Changing a two-helix minibinder against a Schlafen AlbA-2 domain protein

The target is a Schlafen AlbA-2 domain-containing protein from Cyclobacteriaceae, and the sequence used here may be one domain of it.

Target sequence: MLLPKKNLEFIESLLKRKEGLTLDFKLHISNSEKIAKTLVGFANTHGGMILIGVSDSGKIKGIDGEEEQYMLELASEKFCSPPIPLTYELYEIENWDGEVELEESYVLLVKVPKTGIQHTHINSDGKATVYRREGDQTIPI

Starting binder, 64 residues: DEEEDFRKLVADLRIIAEFALEKFREELEANGGADADAVFRRYGRLLYRFFRRRVEEYERERAQ

Backbone model:
Amino acid sequence: MLLPKKNLEFIESLLKRKEGLTLDFKLHISNSEKIAKTLVGFANTHGGMILIGVSDSGKIKGIDGEEEQYMLELASEKFCSPPIPLTYELYEIENWDGEVELEESYVLLVKVPKTGIQHTHINSDGKATVYRREGDQTIPI
Amino acid sequence: DEEEDFRKLVADLRIIAEFALEKFREELEANGGADADAVFRRYGRLLYRFFRRRVEEYERERAQ
């Protein structure tokens, strides 16, 4: 589905920028309903990017890119109204710290556009909440 | 509370199942029904992995 790219310098540059108004880091997506809040916040504010496969300490851990992409598709299609047209870039990361790790791993960069319309987060009960970005946080309004 | 968290889990699992079925149907239709077993296995694994992730999160939240 996605062809992986090799650009460690670009990924490291994102890590140095740190989380903020238009950039968020996630280790992996465990709950599509929850990440949909971030998608809505980005889409309603200035757009942004989510880099998936990075730990809380800023270390690249790697993920299965296809599975994470499906988690985000689920988030947009079922927990955002209207859905947000996401785009994805898969990056191959070969940089391990000397312990036995997978020979290859990926990080997934998810681009969230500013759509020009208001999106709402719809939880599993159908409750609608508008979110926006404020600093490095996604907050309800 | 614990009853509300469980109810949310079940509600989320229902939505996950519907999403996976929708993707399975769409791919079958796009292929004109060809390779149905391969399509079934792919979306069956997707469903399992989505369920597992959501259940694991539920268990982590209860452990905290």

The site centres on a helical stretch of the target, where Y70, M71, L74 and F79 offer nonpolar surface among the charged E66, E67, E68, E73, E77 and K78. A target loop running from H28 to N31 lies alongside. All structures and binding effects here come from building and assessing interfaces by computer, and none is measured. Each round changes the parent sequence, meaning the best design so far, and is compared with it.

Round 1. What does E59L, in the binder's second helix, do? Prediction: The variant comes out behind the parent sequence. Neither the glutamate nor the leucine keeps up a contact with the target, and although binder A11 now rests against target S124, the contacts do not explain the setback. The change is dropped.

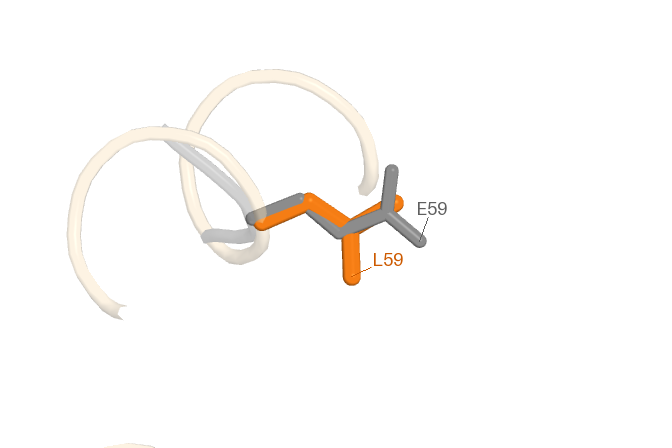
E59L, with no target residue near enough to draw; close-ups show the old side chain in gray, the new one in orange and any target residues in blue. In every panel, a dashed line is a polar contact in that particular model; the discussion ignores those that don't recur across predictions.

Round 2. How does I15T, in the first helix, fare? Prediction: The modelled interface deteriorates sharply. Binder I15 lies against target K78, F79 and S124, whereas the threonine variant cannot be placed reliably on the target. Threonine keeps the branched shape of isoleucine but is smaller and polar, so it probably covers this patch poorly.

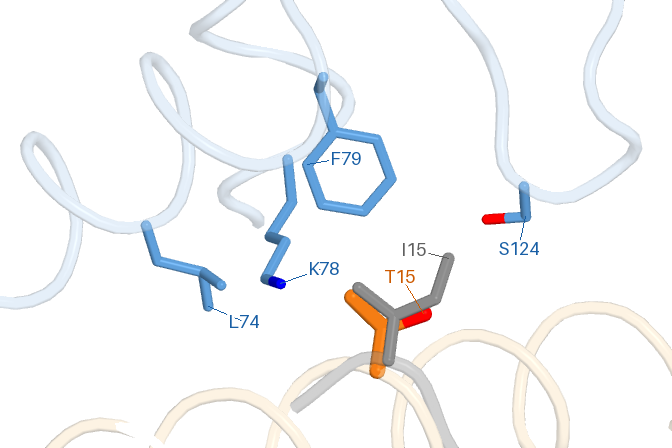
I15T beside target L74, K78, F79 and S124.

Round 3. What happens when A11R and E29L are made together? Prediction: The pair is expected to reduce affinity. In the parent sequence, A11 only grazes target S124 and D125, and E29, further along the first helix, has no lasting partner. The variant's position on the target is uncertain, so the contacts offer no explanation and neither change can be singled out.

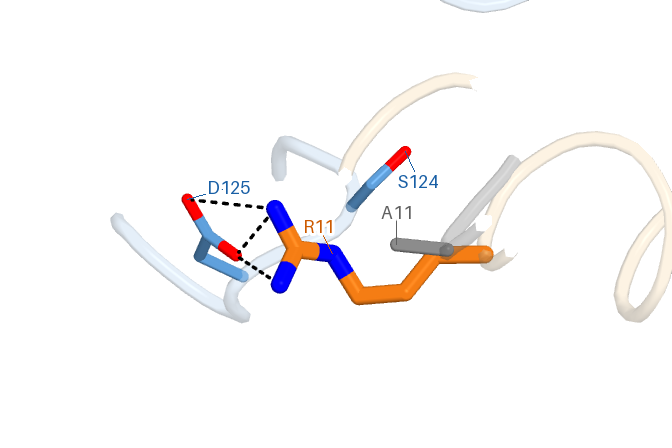
A11R near target S124 and D125.

Round 4. What follows from combining F19L with R53S? Prediction: This is a far poorer predicted binder, with no dependable binding arrangement. Binder F19 spreads its ring across target E73, L74, E77 and K78. Binder R53 hydrogen-bonds to the backbone of target I29, forms salt bridges with E67 and E68, and leans on M71. Shortening either side chain could account for the loss.

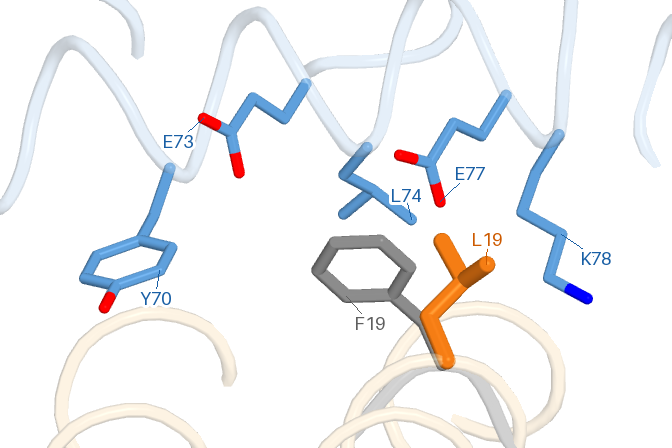
F19L laid onto the parent's pose, with target Y70, E73, L74, E77 and K78.

Round 5. How does I15T do alongside L46I? Prediction: Predicted binding is greatly reduced. The parent sequence sets I15 against target K78, F79 and S124, and L46 against Y70, but no trustworthy complex emerges for the variant. Since I15T alone causes a large loss, this round says little about L46I.

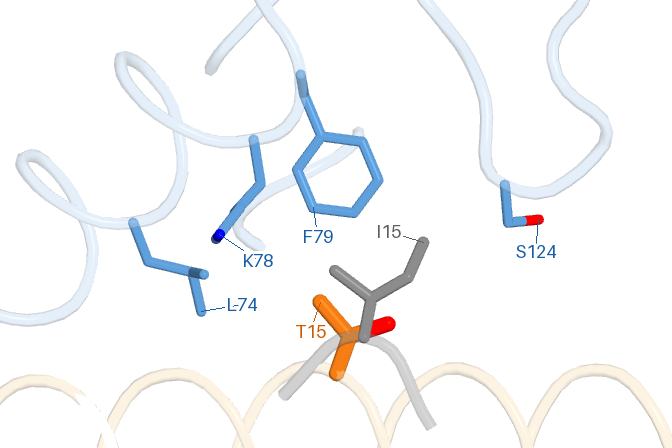
I15T among target L74, K78, F79 and S124.

Round 6. And what about L46I by itself? Prediction: The modelled interface deteriorates. Leucine and isoleucine at this second-helix position both touch target Y70, so no lost partner explains the result. Isoleucine branches closer to the backbone and generally suits a helix less well, which may carry a cost in this parent sequence.

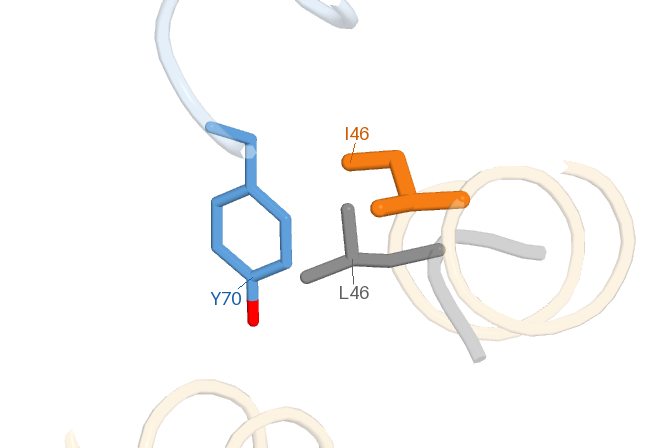
L46I next to target Y70.

Round 7. What is the effect of I15E? Prediction: It comes out far behind. A glutamate might in principle pair with target K78, but the contacts of I15 with K78, F79 and S124 give way to an uncertain placement of the binder. Taken with the threonine result, this suggests that position 15 needs a nonpolar side chain.

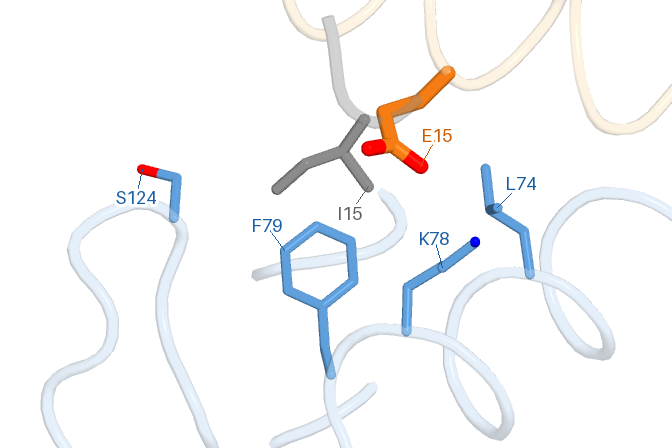
I15E with target L74, K78, F79 and S124.

Round 8. How does the design respond to E57T? Prediction: The change is expected to reduce affinity greatly. Binder E57, late in the second helix, lies against target N31 and K34, with a hydrogen bond to the first and a salt bridge to the second. The variant has no reliable fit, perhaps because a short, neutral threonine cannot maintain those links.

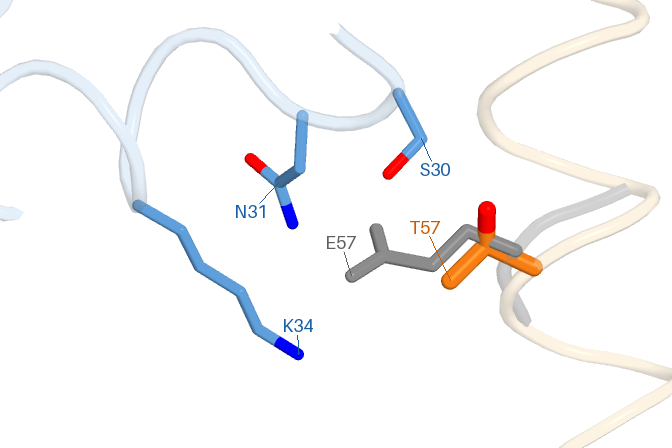
E57T near target S30, N31 and K34.

Round 9. What does R53L do on its own? Prediction: The variant is a much poorer predicted binder, and the starting design remains the parent sequence. No convincing complex is found. Leucine could conceivably replace the arginine's contact with target M71, but cannot reproduce its hydrogen bond to I29 or its salt bridges to E67 and E68. Those polar interactions are probably what matter here.

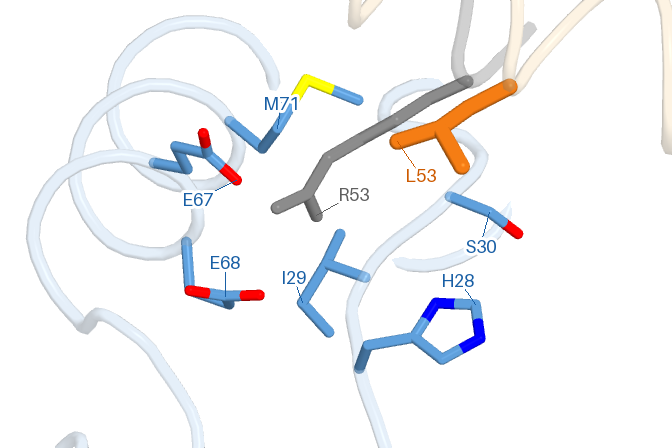
R53L with target H28, I29, S30, E67, E68 and M71.

Round 10. What comes of F50L, in the second helix? Prediction: The modelled interface improves greatly, and this variant becomes the parent sequence. F50 touches target Y70, M71 and L74, while the smaller L50 touches E67, Y70 and M71. On the binder's first helix, I15 now reaches target L74, and I16 gains contact with M71 and a backbone hydrogen bond to Y70. Binder R7 loses its salt bridge to target D125 and D12 its hydrogen bond to S124, while E4 is no longer near the like charge of D125. Removing the bulky ring plausibly lets the first helix settle closer to the target's nonpolar patch.

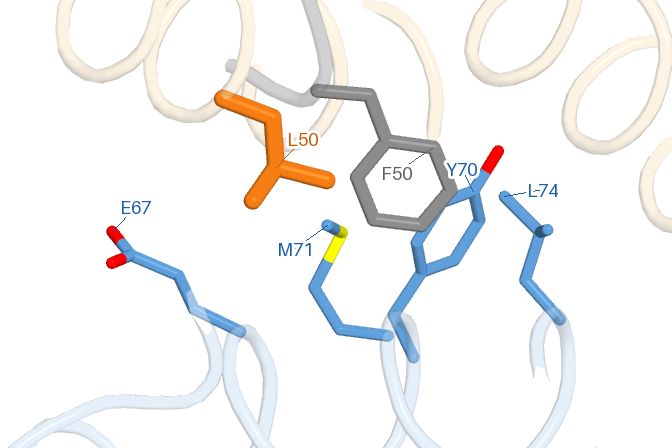
F50L beside target E67, Y70, M71 and L74.

Round 11. Where does F19N leave the design? Prediction: It comes out behind, so F19 stays. The phenylalanine covers target Y70, E73, L74, E77 and K78. Asparagine adds a hydrogen bond to Y70 but lies against only Y70 and L74. The new bond apparently does not make up for the ring's broad coverage.

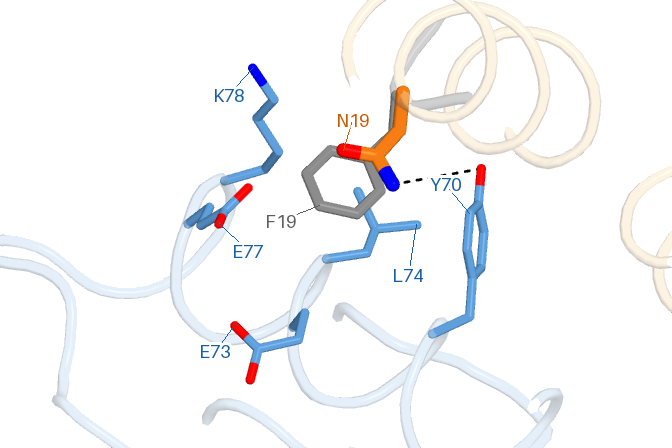
F19N with target Y70, E73, L74, E77 and K78.

Round 12. What if F19E is paired with R53H? Prediction: Predicted binding is sharply reduced, and the binder's placement becomes doubtful. F19E puts an acid where the ring lies beside target E73 and E77. R53H substitutes a shorter, mostly neutral side chain for the arginine that engages target I29, E67 and E68. Repulsion and lost attraction may both contribute, but they cannot be separated here.

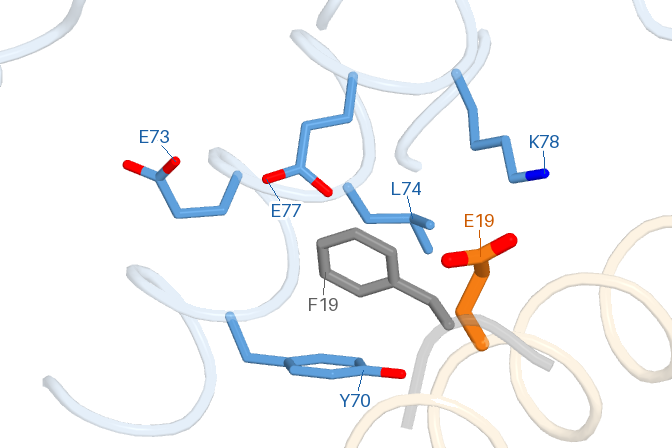
F19E near target Y70, E73, L74, E77 and K78.

Round 13. How do E22S and R53E perform together? Prediction: They make a far poorer predicted binder, whose contacts cannot be assigned reliably. Serine removes the charge with which binder E22 attracts target K78 and opposes E77. R53E reverses the charge facing target E67 and E68. That reversal is a likely liability given R53L, though E22S may share in the loss.

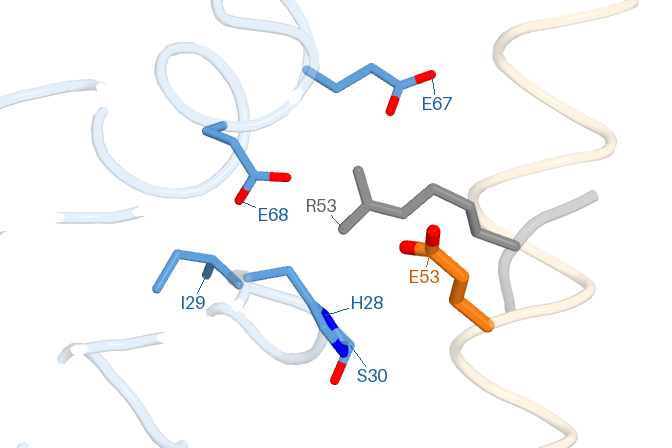
R53E beside target H28, I29, S30, E67 and E68.

Round 14. What results from I16V with Y43N? Prediction: The modelled interface deteriorates badly. Binder I16 contacts target M71 and hydrogen-bonds through its backbone to Y70, whereas V16 merely brushes L74. Position 43 skims Y70 with either residue. Binder I15 also loses target L74, A20 loses its contact and backbone hydrogen bond with Y70, and the starting interactions with S124 and D125 return. The pair seems to undo the closer fit of round 10.

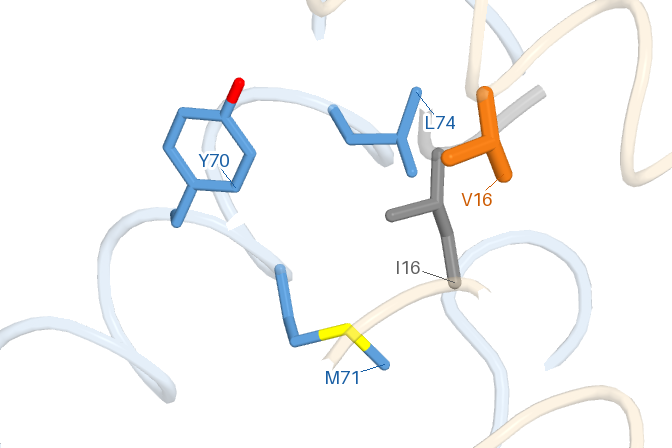
I16V with target Y70, M71 and L74.

Round 15. What do I16W and R42H do in combination? Prediction: Predicted binding is essentially unchanged, and the parent sequence is kept. Tryptophan preserves the backbone hydrogen bond to target Y70 and the contact with M71, suggesting room for a larger side chain. Histidine gives up the salt bridge from binder R42 to target E66, while binder R53 gains a hydrogen bond to target H28. The changes may each be neutral or may offset one another.

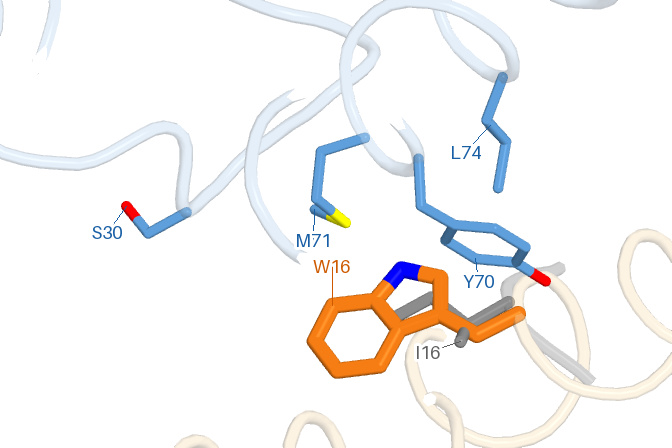
I16W among target S30, Y70, M71 and L74.

Round 16. How does A11R fare alone? Prediction: It comes out about level and is not adopted. Binder A11 has no persistent contact in this parent sequence, while arginine reaches target S124 and hydrogen-bonds to it. This peripheral contact seems to add little. Because the parent sequence differs from that of round 3, the earlier loss still cannot be pinned on E29L.

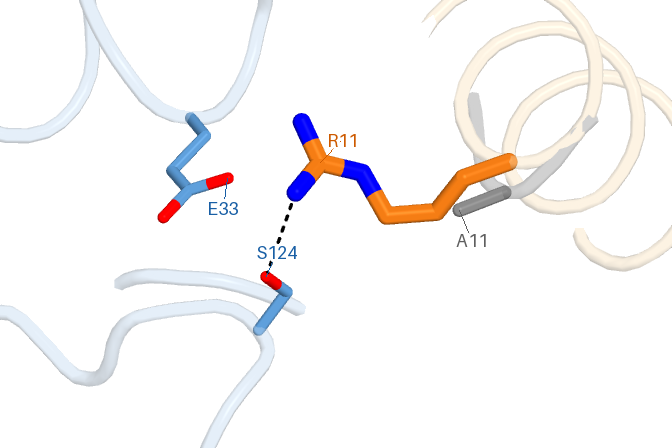
A11R near target E33 and S124.

Round 17. What happens when E22D and E57D shorten two acidic side chains? Prediction: Expected affinity stays about the same, and neither change is kept. Binder D22 retains the salt bridge to target K78 without sitting close to E77. E57 now only brushes target S30, and D57 has no stable contact. Position 57 appears to matter less here than in the starting design, although aspartate also preserves a charge that threonine does not.

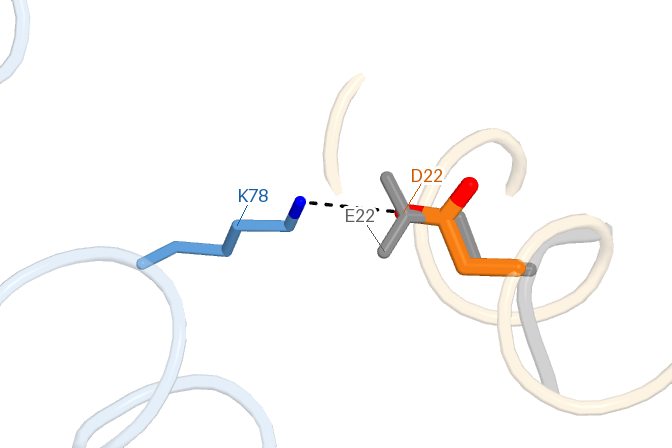
E22D next to target K78.

Round 18. What is the outcome of E26R together with L46I? Prediction: The pair is expected to enhance affinity, and both changes enter the parent sequence. Binder E26 has no regular partner, but R26 forms a salt bridge with target E77, and binder K23 switches from E77 to E73. I46 keeps the leucine's contacts with target E66 and Y70 but not E67. Binder R53 gains contact with target H28 and loses its salt bridge to E67. Better charge matching through R26 is a plausible cause, especially as L46I alone falls behind in round 6, but that is a different parent sequence and E26R is never tested alone.

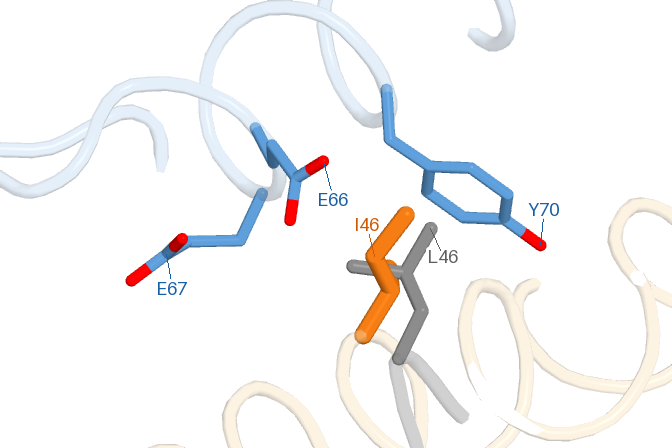
L46I beside target E66, E67 and Y70.

Round 19. How does the design do with K8Q and A20L? Prediction: It comes out far behind, and both changes are dropped. Binder K8 has only a glancing contact with target N31, and Q8 has none that lasts. L20 still touches target Y70 but lacks the backbone hydrogen bond that A20 makes to it. Binder I16 loses its hold on Y70 and M71, and I15 loses F79. New contacts from binder K23 and Y43 to Y70, and a restored salt bridge from R53 to E67, do not compensate. The larger leucine may crowd Y70 away from the first helix, though its effect is not isolated.

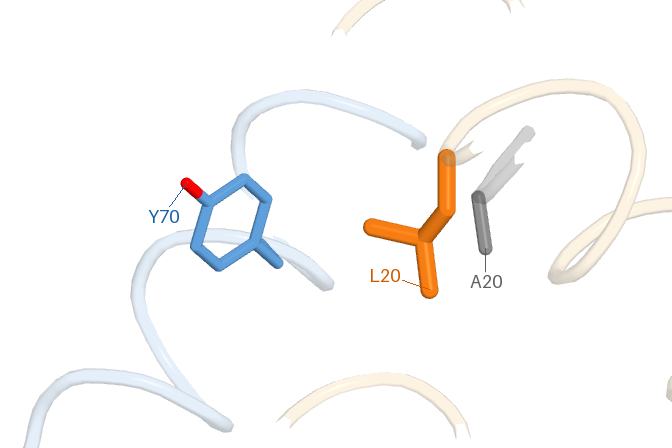
A20L next to target Y70.

The best design overall is that of round 18, carrying E26R, L46I and F50L. It is a far better predicted binder than the starting design, and its interface is modelled with confidence.

Final sequence: DEEEDFRKLVADLRIIAEFALEKFRRELEANGGADADAVFRRYGRILYRLFRRRVEEYERERAQ

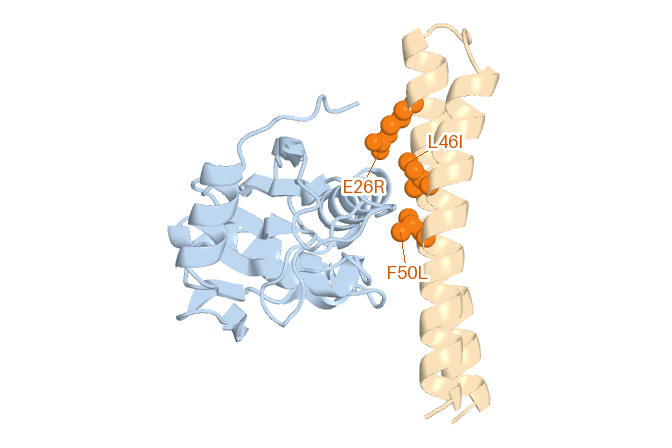
The whole final complex, with the target in pale blue, the binder in pale orange and the side chains changed by E26R, L46I and F50L as orange spheres.

What does this target want from a binder? The predictions favor a closely fitted nonpolar core around target Y70, M71 and L74. On the binder's first helix, that means a hydrophobic I15 reaching L74 and F79, a broad ring at F19, a sizeable nonpolar residue at 16 and probably a small one at 20, with the backbone at 16 and 20 free to hydrogen-bond to Y70. On the second helix, leucine is strongly favored over phenylalanine at 50, while Y43 and I46 also lie against Y70.

Around that core, the predictions favor long, positively charged side chains facing the target's acids. Binder K23 pairs with target E73, R26 with E77, R42 and R45 with E66, R49 with D64 and E67, and R53 with E68. The case is strongest for R53, since every variant that replaces it falls far behind. The predictions argue against polar or acidic residues at 15 and 19, against giving up the arginine at 53, and against changes in size that loosen the first helix's fit around Y70, even when they bring new contacts elsewhere.